The target is a cupin type-2 domain-containing protein from Cyanophyceae.

Target sequence: MTQSFWFFGSYLTILADRTTTGGQYDLIEGYFPPGSQTPPHRHTRYLEQLYVLEGEFTIWAGENKLVLSTGESFLIPVGTPHVVATIGDRPARGLIIATPSAFARLIAAVGTQDKTETPDMALFDRVSAEIGDEILGSSGTLPSAATKT

Starting minibinder: MTKEEEKEKLRKELIEFIIKVYKEAVKKDKEYGGMILTTEEKREKHEEFSKKFKELFDVEDLFED

Predicted structure:
Amino acid sequence: MTQSFWFFGSYLTILADRTTTGGQYDLIEGYFPPGSQTPPHRHTRYLEQLYVLEGEFTIWAGENKLVLSTGESFLIPVGTPHVVATIGDRPARGLIIATPSAFARLIAAVGTQDKTETPDMALFDRVSAEIGDEILGSSGTLPSAATKT
Amino acid sequence: MTKEEEKEKLRKELIEFIIKVYKEAVKKDKEYGGMILTTEEKREKHEEFSKKFKELFDVEDLFED
């Protein structure tokens, strides 16, 4: 039974989800290739914490830009626009904790076994709406909140 | 403190507790030369952790479906 998925260029492993946590949280380990960058997005119904296992992440969250190194963590509050990226030619590994449980449902629904497989975008849109996730711009752009507030 | 503020505080405490436990596991891996647990071993450890956490923190009211 596979619990790992390619999800928009990252390789995510679901270590715990609602079936084992009673809906309290998701625990996900992620491998992020060099040059990975999420689109600007926000989670309107859950908190997200990133803890760096290896390498570095650059994070734009709200009005903040920061670099997280190995062993550091950052909590992204509910409703906060953010981008997470690996800058340069090094990959990173992180632990993603989402509470309450929601994010693992999206990963499992649209994640793929093959890096090159195109995800079902209609399903992505539907499950994103169900868990309160919002895409705020194209990949490669920054959150608009970083320029206004 | 409102109920929503109490729930957010408890969720943050949950996250901090999970990270603290994971930091100890990473430290032990480094002491063994970076031995990497399989995905199944990680899941089993976390299921055990989740059960213990539920016993220590009665948080069901904070995690609605």

None of these binders has been made or assayed; all structures and binding effects are predictions.

Trial 1 introduces K12N/Y22I/K54H into the starting binder, and predicted binding is reduced. The mutations remove two lysines and an aromatic ring. Neither design has a reliable position on the target, so contacts cannot explain the difference. The start remains the parent, the design on which the next trial builds.

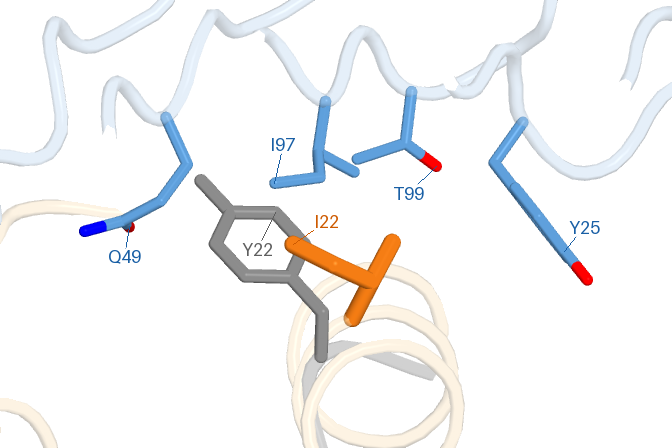
Y22I near target Y25, Q49, I97 and T99, with the parent laid onto the variant's pose, the old side chain gray, the new one orange and target residues blue. In every panel, a dashed line is a polar contact in that particular model; only those that persist from model to model count as bonds in the text.

Trial 2, K23V/V59E/F63Y, is inferior to the parent by the score. Helix 1 loses a charge, while helix 3 gains a carboxylate and a hydroxyl. The binding mode is still uncertain, and the mutations are dropped.

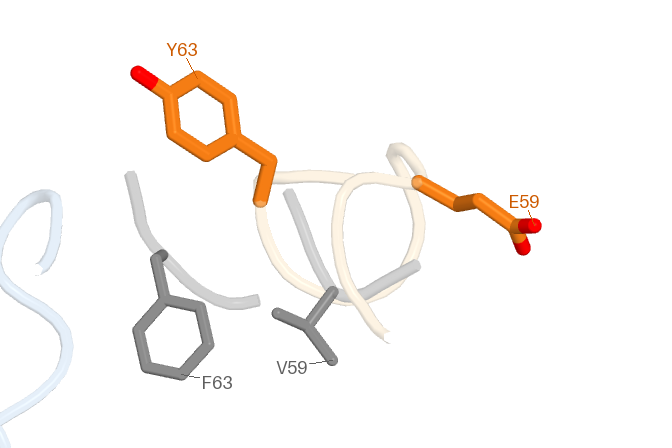
F63Y and V59E, with the parent laid onto the variant's pose and no target residue near enough to draw.

Trial 3 makes K54A/V59T, and the variant is less likely to bind, by the model. Shortening a lysine and making a valine polar yields no dependable interface to interpret. The parent stays.

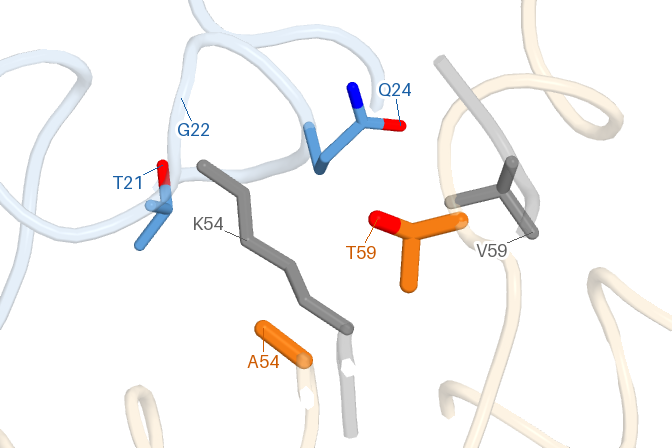
K54A and V59T with target T21, G22 and Q24.

Trial 4 makes I18V/K23F/H46F, and predicted binding is greatly improved. The binder now takes a definite position: its V18 lies against target Y25, L27 and I97, its F23 against target Y51 and L53, and its F46 against target Y25 and L27. Phenylalanine plausibly suits this hydrophobic, largely β-strand surface better than lysine or histidine, although no single mutation can be credited. This variant becomes the parent.

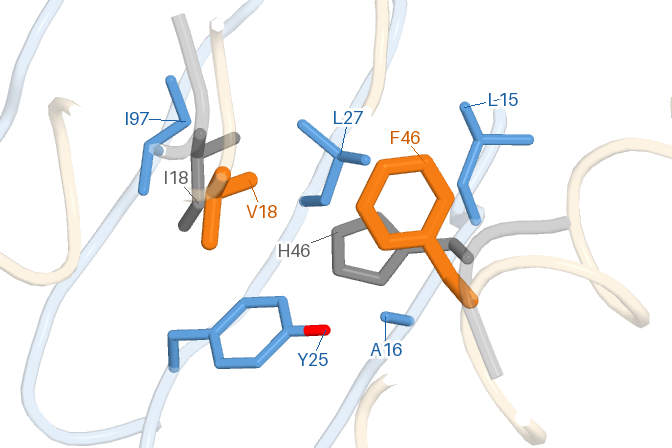
I18V and H46F with target L15, A16, Y25, L27 and I97.

Trial 5, F23M/K42Q/F63G, is expected to be a much weaker binder. In the parent, F23 covers target Y51 and L53, K42 forms a salt bridge with target E29, and F63 rests on target Q24. With both rings and the charge gone, the binder can no longer be placed reliably. Lost packing is a likely cause, and glycine may also loosen helix 3.

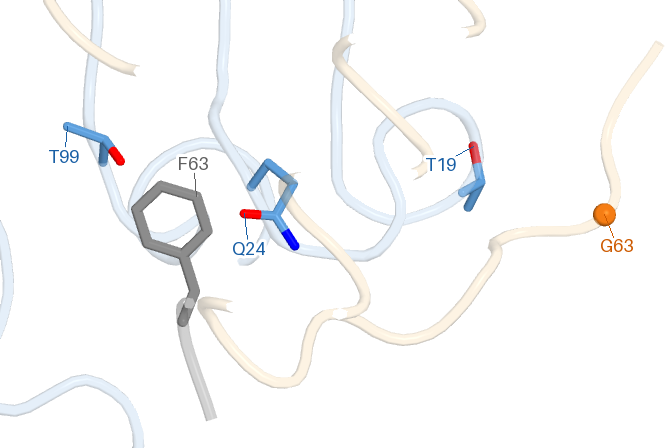
F63G near target T19, Q24 and T99, with the variant laid onto the parent's pose.

In trial 6, E8I/Y22R/S50K sharply reduces predicted binding. Binder Y22 normally hydrogen-bonds to target E29 while touching target L53 and L95, and binder S50 hydrogen-bonds to target Y25. Arginine could pair with a glutamate but probably replaces the ring poorly among leucines, and lysine may be too long for the serine's site. No clear binding mode survives.

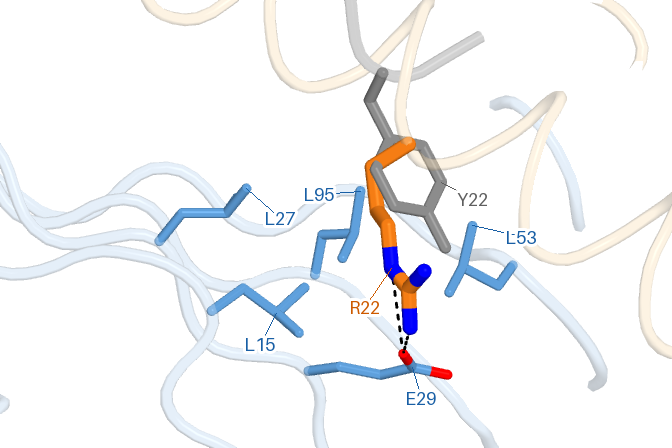
Y22R with target L15, L27, E29, L53 and L95.

Trial 7, K12R/I36P/K45Y, is superior by the score. Binder R12 touches target L75 just as the lysine does, and binder positions 36 and 45 make no lasting contact before or after. The contacts thus leave the gain unexplained, though proline might stiffen the loop at 36. All three mutations pass into the new parent.

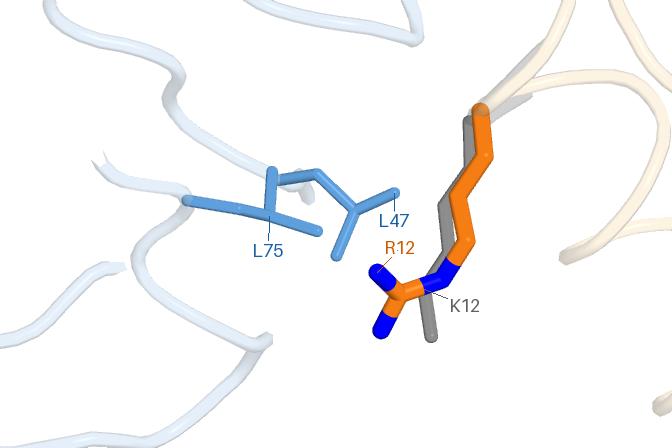
K12R with target L47 and L75.

Trial 8 introduces V18A/I19L/F46V and is far less likely to bind, by the model. The parent's V18, I19 and F46 together cover target Y25, L27, Y51 and I97, whereas the variant finds no settled position. Two side chains shrink and the third changes its branching, which probably leaves gaps in the hydrophobic center of the interface.

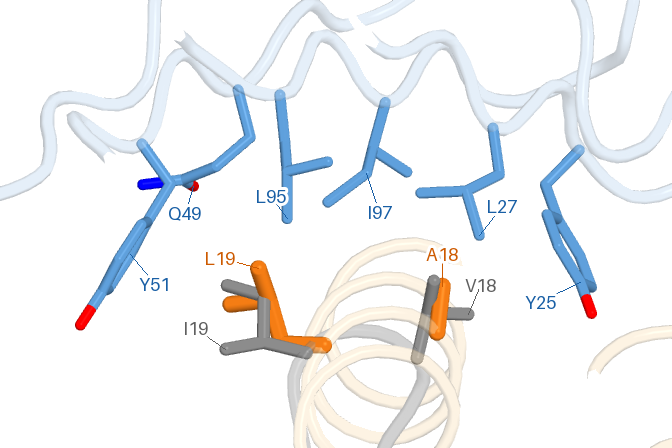
I19L and V18A with target Y25, L27, Q49, Y51, L95 and I97.

With R12Y/I15M/R43M in trial 9, predicted binding is reduced. Binder Y12 and M15 reach more of the target, both adding L47. Binder M43, however, keeps only the arginine's packing against target Q3 and L15, losing the salt bridge to target D17 and the hydrogen bonds to Q3 and the I14 backbone. The backbone hydrogen bond between binder S50 and target Q24 also disappears. The broader packing apparently cannot repay these polar losses.

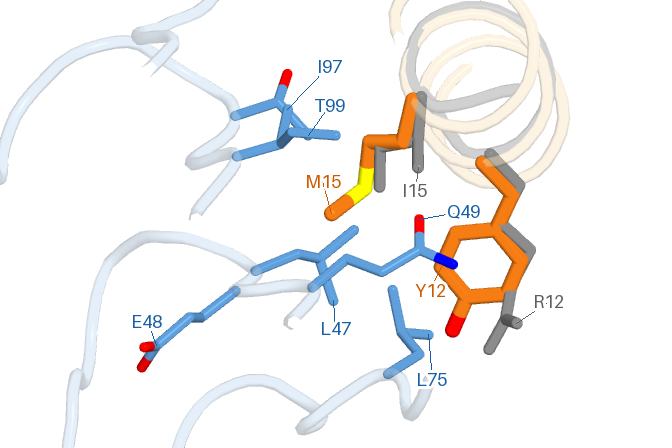
I15M and R12Y with target L47, E48, Q49, L75, I97 and T99.

Trial 10, E13L/V59T, is expected to be a stronger binder and becomes the parent. Binder position 13 stays out of the interface, but T59 gains a hydrogen bond to target Q24 that a valine side chain cannot make. Meanwhile, binder K42 loses its salt bridge to target E29. The new bond may help, but L13 could also stabilize its helix. V59T also appears in the unsuccessful trial 3, so any benefit may require an established interface.

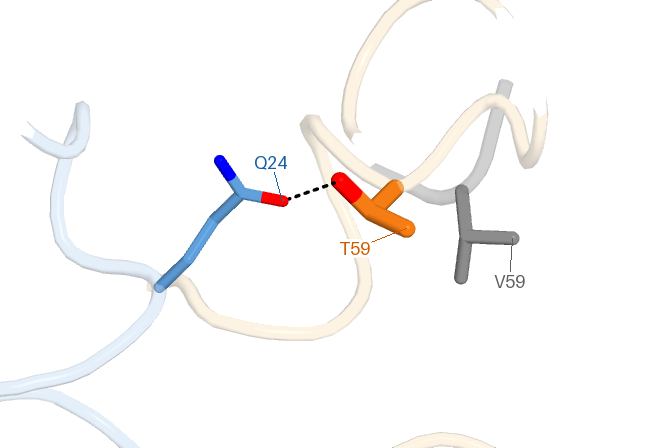
V59T with target Q24.

Trial 11 makes I19M/K54V and is far inferior by the score. Binder M19 retains the isoleucine's contacts with target Y51 and I97 and adds Q49, while binder position 54 only grazes the target in either form. Elsewhere, binder R43 loses its hydrogen bond to target Q3 and its salt bridge to D17. The longer methionine may shift the binder, or valine, a poor helix former, may disturb helix 2.

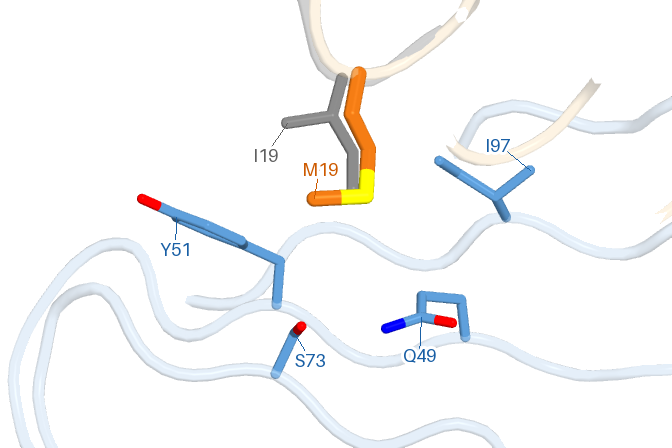
I19M with target Q49, Y51, S73 and I97.

Trial 12 introduces E8R/L14K/R43I, and predicted binding is greatly reduced. Binder L14 sits against target Q24 and Y25, but its lysine replacement makes no persistent contact. Binder I43 still touches target Q3 and L15 yet cannot reproduce the arginine's polar bonds. Binder position 8 remains clear of the target, while R11 loses its packing against target T99 and P100. Losses on both helices probably add up.

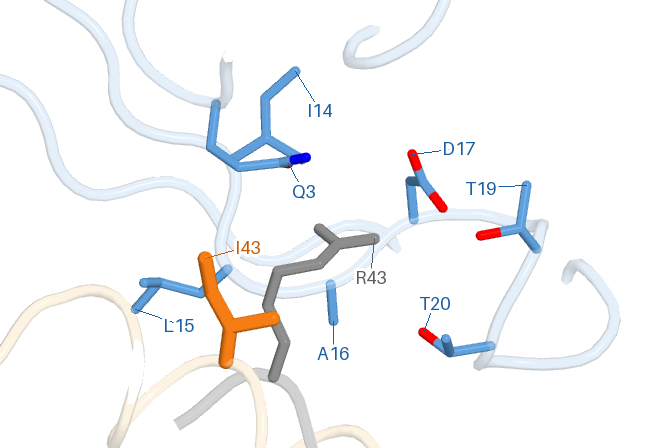
R43I with target Q3, I14, L15, A16, D17, T19 and T20.

Trial 13, R12F/Y22K/S50N, is much less likely to bind, by the model. Its placement becomes uncertain. Lysine lacks the ring that binder Y22 sets among target L15, L53 and L95, and asparagine may not fit where binder S50 bonds to target Q24 and Y25. This echoes trial 6, but positions 22 and 50 change together both times, so their effects cannot be separated.

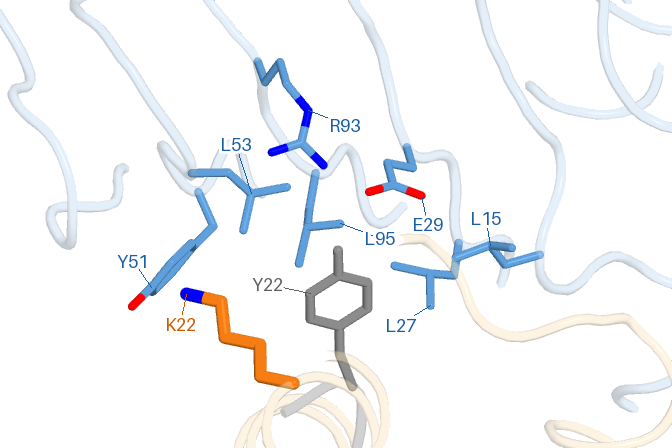
Y22K near target L15, E29, L53 and L95, with the variant laid onto the parent's pose.

In trial 14, R11S/E47K/K54A leaves predicted binding essentially unchanged. Binder S11 only brushes target L47 and T99, where arginine lies against both and P100. Binder position 47 touches target T20 with either charge, and position 54 remains marginal. These sites appear tolerant, and the parent is retained.

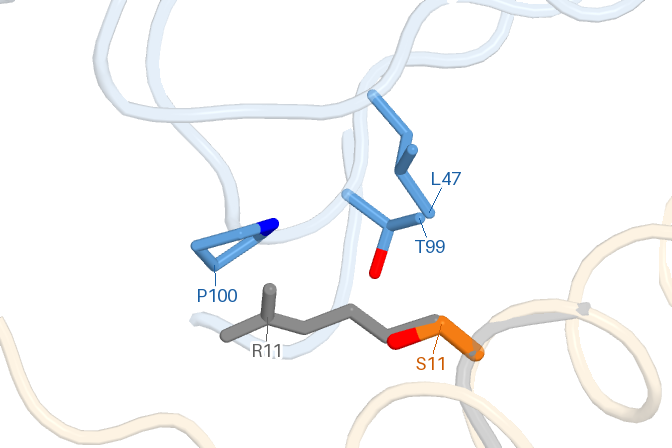
R11S with target L47, T99 and P100.

Trial 15, E8L/R12V/F53R, is expected to be a weaker binder. Binder L8 gains contact with target L47, and binder R53 hydrogen-bonds to target Q24, which the phenylalanine scarcely reaches. Against this, binder V12 nearly loses target L75, binder T39 leaves target Q3, and the backbone bond between binder S50 and target Q24 breaks. The new arginine may simply displace an existing partner of that glutamine.

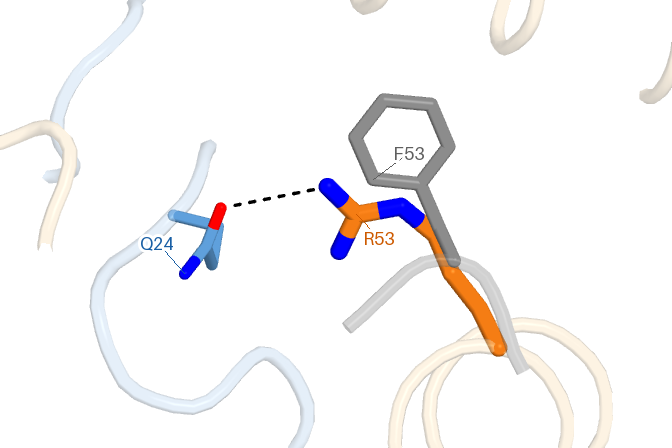
F53R with target Q24.

Trial 16 makes T39I/K54A and is about level with the parent by the score. Binder I39 keeps the threonine's contact with target Q3 and adds T13, while A54, like the lysine, only skims target Q24. The extra packing brings no evident benefit, and neither mutation is kept.

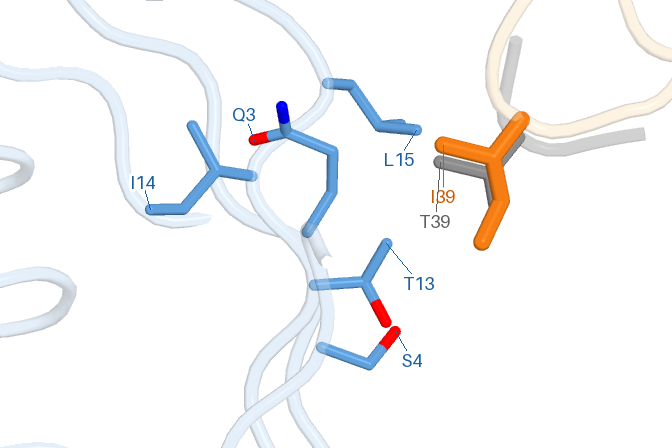
T39I with target Q3, S4, T13, I14 and L15.

The best design is that of trial 10, which carries K12R/E13L/I18V/K23F/I36P/K45Y/H46F/V59T. It has a confidently modelled interface and far better predicted binding than the start.

Final sequence: MTKEEEKEKLRRLLIEFVIKVYFEAVKKDKEYGGMPLTTEEKREYFEEFSKKFKELFDTEDLFED

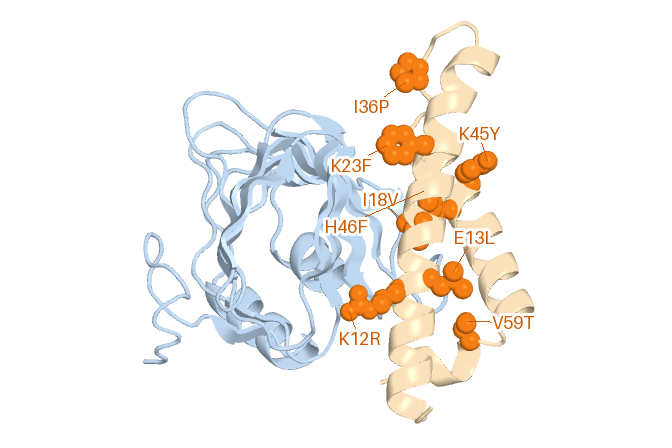
The final complex, with the target pale blue, the binder pale orange and side chains that differ from the start as orange spheres.

The predictions favor a binder that covers the target's hydrophobic surface at Y25, L27, Y51, L53, L95 and I97. The binder does this with aliphatic side chains at L14, I15, V18 and I19 and aromatic rings at Y22, F23, F46 and F49, with Y22 also offering its hydroxyl to target E29. Around this center they favor specific polar partners: arginine at binder position 43 for target Q3, D17 and the I14 backbone, a small serine at 50 for target Q24 and Y25, and threonine at 59 for target Q24. Binder positions 11, 39 and 47 appear more permissive, and the salt bridge from binder K42 seems dispensable.

Because the mutations come in groups, each preference is an inference. The predictions disfavor designs that shrink the central hydrophobic residues, put methionine at 15 or 19, place a positive charge at 14 or 22, enlarge S50, or make position 43 nonpolar. New contacts are not expected to help when they come at the expense of the polar bonds around binder R43 and S50.